The surface this nanobody covers is a patch of helices and neighboring loops, where charged and polar side chains mix with a few hydrophobic ones. It belongs to a DUF6884 domain-containing protein from Bacteroidota.

Target sequence: MYRFIYFVDSMKIHATYCSAEKSSAPGEIPAIERYQSRRIHWVNQRALKNGEDFFILSGKHGLIKAEEKITFYDYLLKSDALKEHVQLLSRQLSKLGIQQVTFFARSVYVDPNISPYLKSIEESCRLSQVSLEIIEELFEV

Starting nanobody: EVQLVESGGGLVQAGGSLRLSCVASGINIEGKSMAWYRQPPGNERDWVATINGEKLVYADSVKGRFTVSRDNAKNTLYLQMNSLEPEDTATYYCWDPFNRIWGQGTLVTVSS

Backbone model:
């Protein structure tokens, strides 16, 4: 009987939160088209250059790929929905086999509306034993 | 200055083919997320196709008939349109979502 533990390569991802500004284009379009944000595109390009997967953290949809088709929506994650959002992210992190997240964000002092998004990725990663690094960038608008 | 210039539109009979080009200047399109949209007469701009790195995504109405590609040496985005139908009649635009730049558009008319 073998005593080896087979190690699966860890899945590392780049991620950043969605944008309030969204395209009004009808129907379902890729998330990368729906969200109107230079930050999202910058992180996507960085992930591509590094050969890593990229996800957008949606207040409504949780973690979604750039190419995932989504409809228009107007929703801001707030503290009263935080518990449910953490549970969603924890399930997604486990199902996707994600072990390490590099999360790019502006400062909460520049944009206080991102605080629930940061809390959600922090708590979900803690609960799922996923390594989290938060990289704070200026991301001038 | 970033510019996108579409060409290759025209009048074609149903069942025919066209290849649209979008020449970019002021940016390097290699690896970037780029897209094609179309605006049928009297209607809103609809998403057609996206290229993101090597990943290609299509609207259901064009899947299997249209192909997006790029030629990095020519800094050009392409849309190959096969099995054209009258409902494909529209002005076609290429889109750079990072810089939020549209091209001027190229008109495609598909006659029955």
């Amino acid at each position: 009987m073998y005593r080896f533990i087979y190690f699966v390569d860890s899945m590392k991802i780049h991620a950043t939160y969605c944008s309030a500004e969204k395209s009004s284009a009808p129907g379902e379009i890729p998330a990368i088209e729906r969200y109107q944000s230079r930050r999202i595109h910058w992180v996507n390009q960085r992930a591509l250059k590094n050969g890593e997967d990229f996800f957008i953290l949606s207040g409504k949809h949780g973690l979604i790929k750039a190419e995932e088709k989504i409809t228009f929506y107007d929703y801001l994650l707030k503290s009263d929905a935080l518990k449910e959002h953490v549970q969603l992210l924890s399930r997604q992190l486990s199902k996707l086999g994600i072990q390490q997240v590099t999360f790019f964000a502006r400062s909460v002092y520049v944009d206080p509306n991102i605080s629930p998004y940061l809390k959600s990725i922090e708590e979900s990663c803690r609960l799922s034993q996923v390594s989290l690094e938060i990289i704070e960038e200026l991301f001038e608008v | 200055e970033v510019q996108l210039v579409e060409s290759g539109g025209g009048l074609v009979q149903a069942g025919g083919s066209l290849r649209l080009s979008c020449v970019a200047s002021g940016i390097n399109i290699e690896g970037k997320s780029m897209a094609w949209y179309r605006q049928p007469p009297g209607n809103e701009r609809d998403w057609v196709a996206t290229i993101n790195g090597e990943k290609l995504v299509y609207a259901d109405s064009v899947k299997g008939r249209f192909t997006v590609s790029r030629d990095n040496a020519k800094n050009t985005l392409y849309l190959q349109m096969n099995s054209l139908e009258p409902e494909d009649t529209a002005t076609y635009y290429c889109w750079d979502p990072f810089n939020r730049i549209w091209g001027q558009g190229t008109l495609v008319t598909v006659s029955s």

Every structure here, and every gain, loss or tie, was computed rather than measured. Numbering runs sequentially along each chain, not by an antibody scheme.

In the first trial, the binder's Asn52 went to Asp and Phe98 to Met. Asn52, in CDR2, had hydrogen-bonded to the target's Asn44 and Glu67, while Phe98, in CDR3, lay against target Arg38, His41 and Trp42. Carrying both swaps, the binder formed a weaker predicted interaction than the starting design. No reliable pose emerged, but an acid near Glu67 may have been repelled, and methionine lacks a flat ring to set against aromatic neighbors.

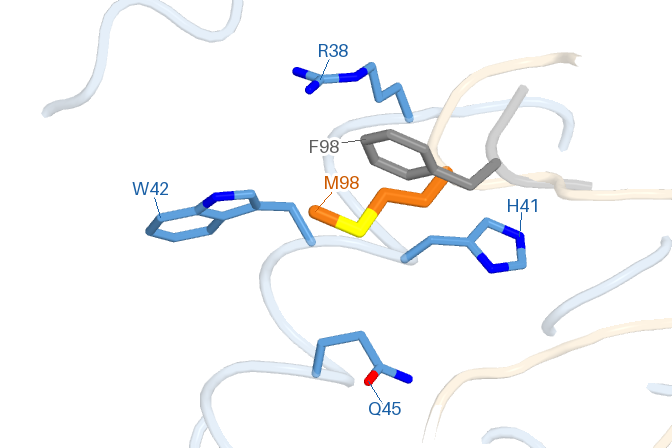
Phe98 to Met near target Arg38, His41 and Trp42, with the old side chain gray, the new one orange and target residues blue. Dashes in these pictures mark polar contacts in a single prediction; the discussion ignores those that don't recur across predictions.

The second trial changed the binder's Ala35 to Leu and Ala59 to Glu. Ala35, in CDR1, had grazed target Glu33, and Ala59 had no steady partner. The model suggested that the pair left affinity lower than before. It could not place the binder with confidence, so crowding near Glu33 is only a guess.

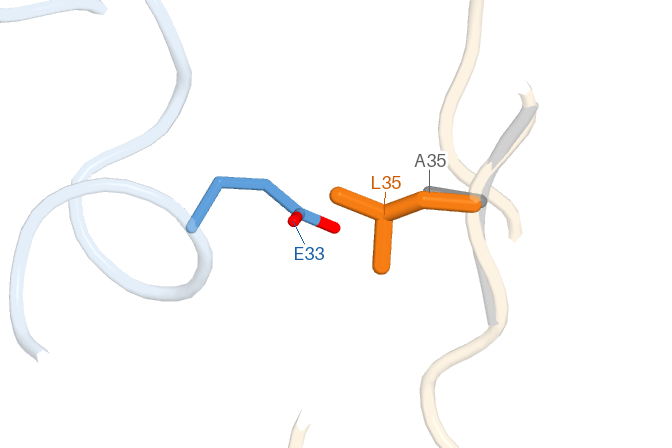
Ala35 to Leu beside target Glu33, overlaid on the earlier pose.

Next came Ala35 to Trp and Trp95 to Lys. Both binder residues had faced target Glu33, the alanine brushing it and the tryptophan donating a hydrogen bond. With these swaps, the modelled association seemed to deteriorate sharply. The pose was uncertain; although lysine could complement the acid, a bulky ring at position 35 may not have fitted.

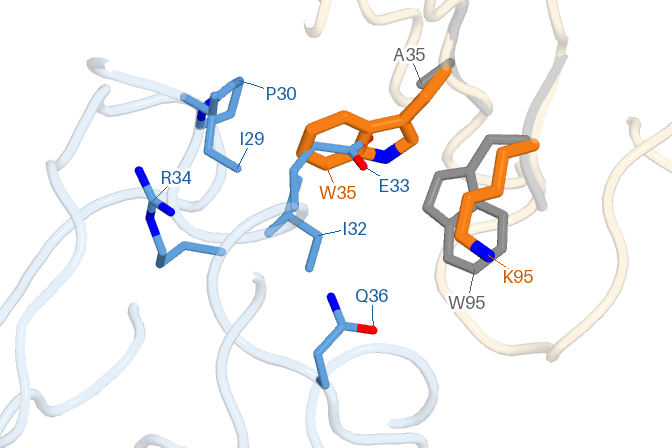
Ala35 to Trp and Trp95 to Lys near target Ile32, Glu33 and Gln36, overlaid on the earlier pose.

The fourth trial paired Ala35 to Val, again beside target Glu33, with Pro97 to Val, where the binder's CDR3 had rested on target His41. Against the starting design, predicted binding was far weaker. There was no dependable structure to inspect, but valine may have crowded the first site or loosened a loop that proline held rigid.

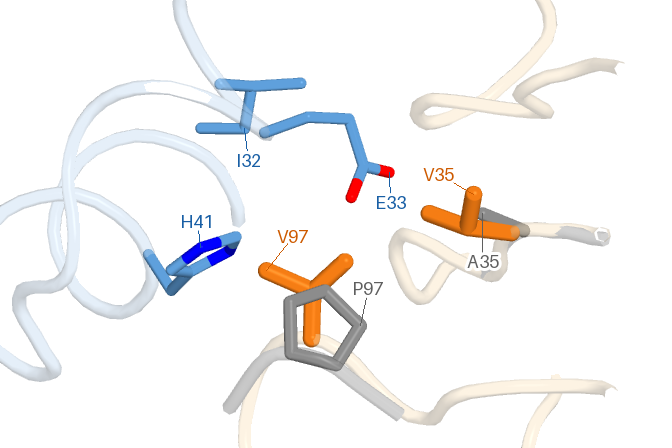
Pro97 to Val and Ala35 to Val near target Glu33 and His41, overlaid on the earlier pose.

The fifth trial took the binder's Val57 to Ile and Asn99 to Glu. Val57 had leaned on target Pro30 and Glu67, and Asn99 just reached target Arg38. Carrying these swaps, the binder formed a stronger predicted interaction and became the best design so far. Ile57 kept the same partners, and Glu99 still only skimmed Arg38. Fuller packing or attraction between opposite charges could have helped.

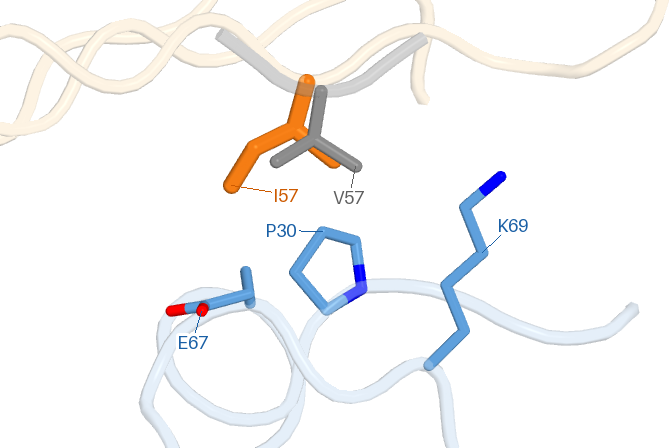
Val57 to Ile beside target Pro30, Glu67 and Lys69.

On that new base, Ser33 went to Thr and Phe98 to Leu. The binder's serine had lightly touched target Ile32, Glu33, His41 and Asn44; its phenylalanine lay against target Arg38, His41 and Trp42, with a backbone hydrogen bond to the arginine. The model put affinity far lower than before and settled on no clear pose. An extra methyl in close quarters or the missing ring might have been responsible.

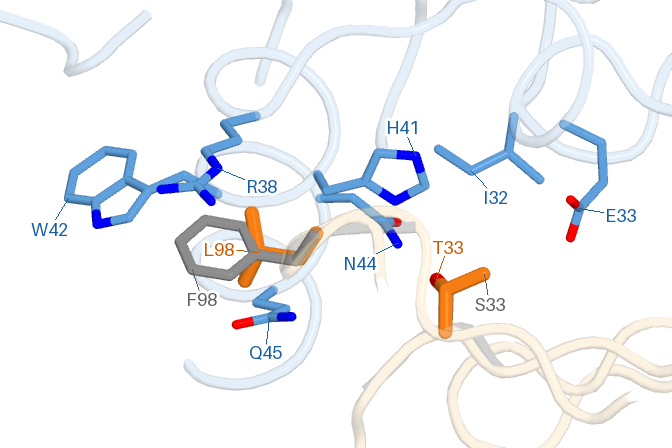
Phe98 to Leu and Ser33 to Thr near target Glu33, Arg38, His41 and Trp42, overlaid on the earlier pose.

The seventh trial made two CDR1 swaps, Asn28 to Ser and Lys32 to Leu. Asn28 had no lasting contact, and Lys32 grazed target Gln45. With this pair, the computed association seemed to improve, and both were carried forward. Ser28 remained unengaged, while Leu32 settled against Gln45. That packing is the more visible explanation, though neither swap was tested alone.

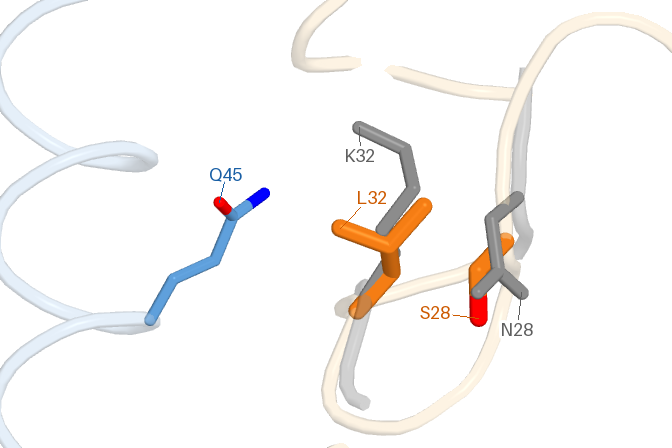
Lys32 to Leu and Asn28 to Ser, shown with target Gln45.

Then the binder's Tyr58 went to Phe and Pro97 to Leu. Tyr58 had made a backbone hydrogen bond with target Lys69, and Pro97 sat on target His41. Versus the best design so far, predicted binding was much weaker. The bond to Lys69 survived, and Leu97 touched target Ile32, Glu33 and His41. However, the binder's Phe98 traded target Arg38 for Gln45, and Glu99 lost a salt bridge it had by then formed with Arg38. Leucine may have gained its contacts by distorting CDR3.

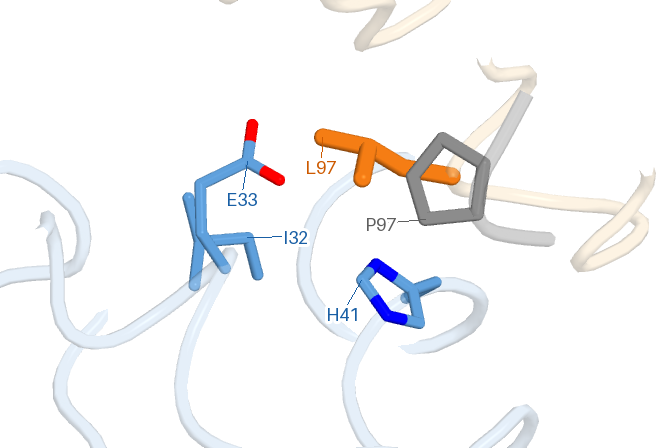
Pro97 to Leu beside target Ile32, Glu33 and His41.

The ninth trial changed the binder's Leu32 to Asn and Pro97 to Arg, replacing residues that had rested on target Gln45 and His41, respectively. The resulting interaction was predicted to be far weaker than that of the best design so far. Asn32 hydrogen-bonded to Gln45, and Arg97 formed a salt bridge with target Glu33. Yet the binder's Phe98 left Arg38 and His41, and Glu99 lost its bridge, suggesting again that new contacts could not pay for a disturbed loop.

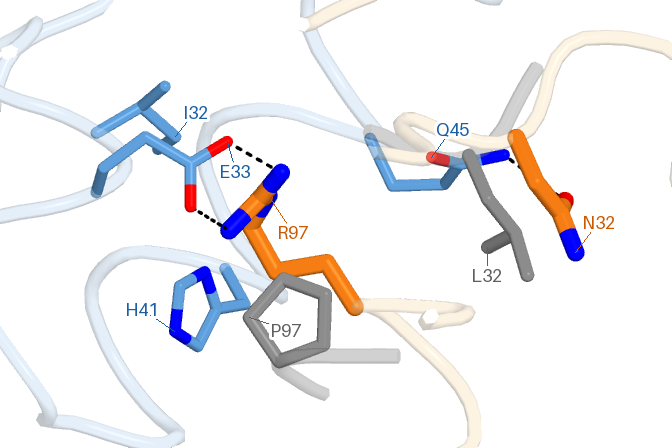
Pro97 to Arg and Leu32 to Asn near target Glu33, His41 and Gln45.

The tenth trial combined Gly31 to His with Asn52 to Trp. The binder's glycine had brushed target Gln45 and Leu48, and its asparagine hydrogen-bonded to target Asn44. The model suggested that these swaps lowered affinity. Trp52 spread across target Ile32, Asn44, Ala66 and Glu67 without that bond, His31 only skimmed Gln45, and the binder's Leu32 came away from Gln45. Those losses may have outweighed the broader contact.

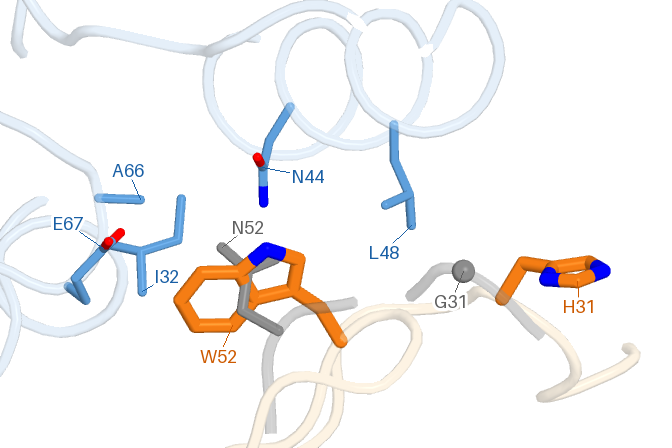
Asn52 to Trp and Gly31 to His near target Asn44, Leu48 and Glu67.

Leu32 to Ser and Phe98 to Gln followed, at binder positions that had covered target Gln45 and the Arg38, His41 and Trp42 cluster, respectively. With these swaps, the modelled association seemed to worsen greatly. No trustworthy pose resulted, but replacing two hydrophobic side chains with polar ones probably removed useful packing.

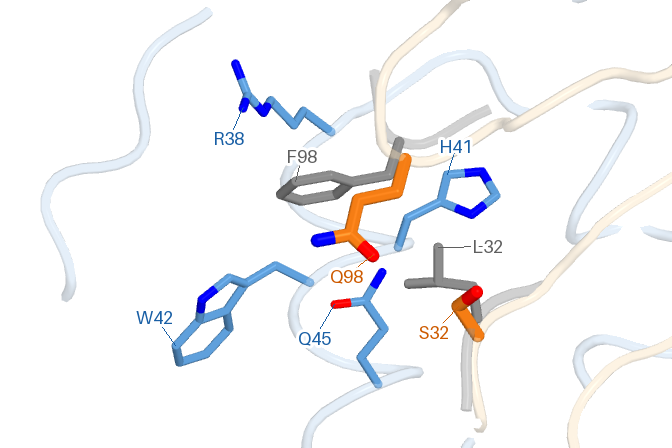
Phe98 to Gln and Leu32 to Ser near target Arg38, His41, Trp42 and Gln45, overlaid on the earlier pose.

The twelfth trial repeated Asn52 to Trp, at the binder's hydrogen bond to target Asn44, alongside Pro97 to Tyr, opposite target His41. Against the best design so far, predicted binding was far weaker, and the binder's placement was unclear. The drop exceeded that of the tenth trial, hinting that the proline mattered, although the tyrosine was never tried alone.

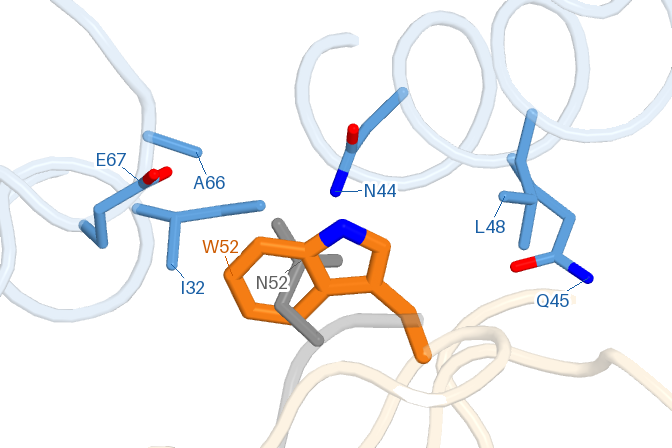
Asn52 to Trp among target Ile32, Asn44, Ala66 and Glu67.

Within CDR2, the next trial took Thr50 to Arg and Lys55 to Asn. Thr50 had hydrogen-bonded to target Glu33, while Lys55 formed a salt bridge with target Glu67 near the like-charged target Lys65. Carrying these swaps, the binder roughly matched the best design so far in predicted strength, and they were not kept. Arg50 made a salt bridge with Glu33, and Asn55 hydrogen-bonded to Glu67. The pose shifted, adding CDR1 contacts while the binder's Tyr37 and Trp47 lost some packing, so gains and losses may have cancelled.

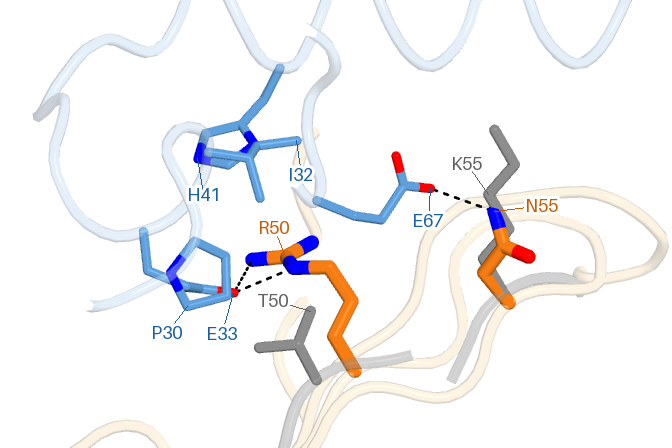
Thr50 to Arg and Lys55 to Asn near target Glu33 and Glu67.

The fourteenth trial changed the binder's Asn52 to His and Ile57 to Pro. The first had bonded to target Asn44, and the second pressed against target Pro30 and Glu67. The model indicated much lower affinity and offered no convincing pose. Histidine may have missed the hydrogen bond, or proline may have strained the backbone.

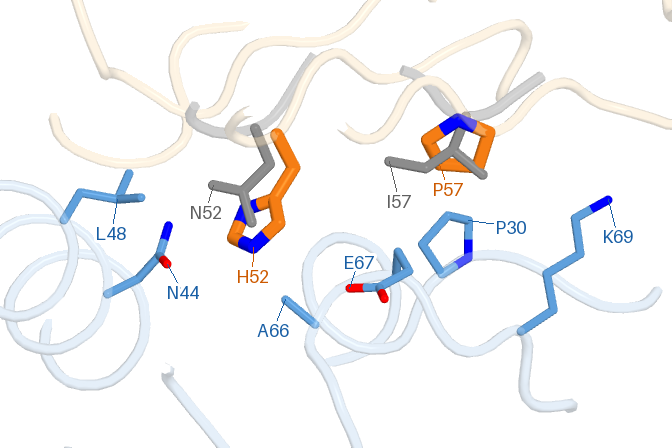
Asn52 to His and Ile57 to Pro near target Pro30, Asn44 and Glu67, overlaid on the earlier pose.

In the fifteenth trial, the binder's Gly31 went to Asp and Trp95 to Leu. Gly31 had grazed target Gln45 and Leu48, and Trp95 by now only brushed target Glu33 and Gln36. With this pair, the predicted association seemed to improve, and both were kept. Asp31 lay against target Lys49, while Leu95 made no steady contact. The binder's Ser33 also settled on target Ile32, though its Arg100 lost a salt bridge to target Glu21. An acid near Lys49 may have helped, as may the room freed at position 95.

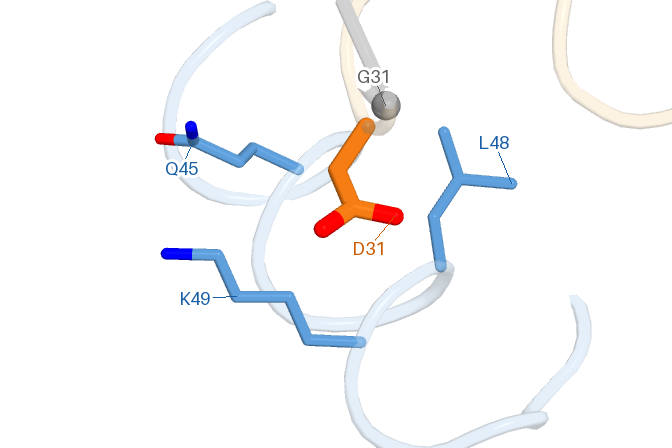
Gly31 to Asp beside target Gln45, Leu48 and Lys49.

That design was the best overall, with a confidently modelled interface and far stronger predicted binding than the start. It carried Asn28 to Ser, Gly31 to Asp, Lys32 to Leu, Val57 to Ile, Trp95 to Leu and Asn99 to Glu.

Final nanobody: EVQLVESGGGLVQAGGSLRLSCVASGISIEDLSMAWYRQPPGNERDWVATINGEKLIYADSVKGRFTVSRDNAKNTLYLQMNSLEPEDTATYYCLDPFERIWGQGTLVTVSS

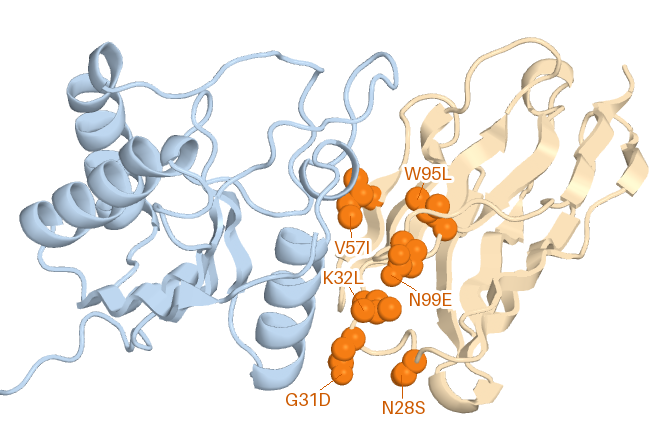
The final complex, with the target pale blue, the binder pale orange and side chains that differ from the start as orange spheres.

Since swaps came in pairs, single-position preferences are inferences. The predictions favored a binder that kept rigid Pro97 on target His41, aromatic Phe98 on His41 and Trp42, and compact Asn52 hydrogen-bonded to target Asn44. Around these, they favored aliphatic side chains at binder positions 32 and 57, against target Gln45 and Pro30, and acids at 31 and 99, facing target Lys49 and Arg38. The binder's Tyr37 and Thr50 offered hydrogen bonds to target Glu33, its Trp47 covered target Ile29 and Pro30, and its Lys55 and Asp60 paired with target Glu67 and Lys69.

The predictions disfavored every variant that enlarged the binder's Ala35 or replaced its Asn52, Pro97 or Phe98, even when the new side chain touched more of the target.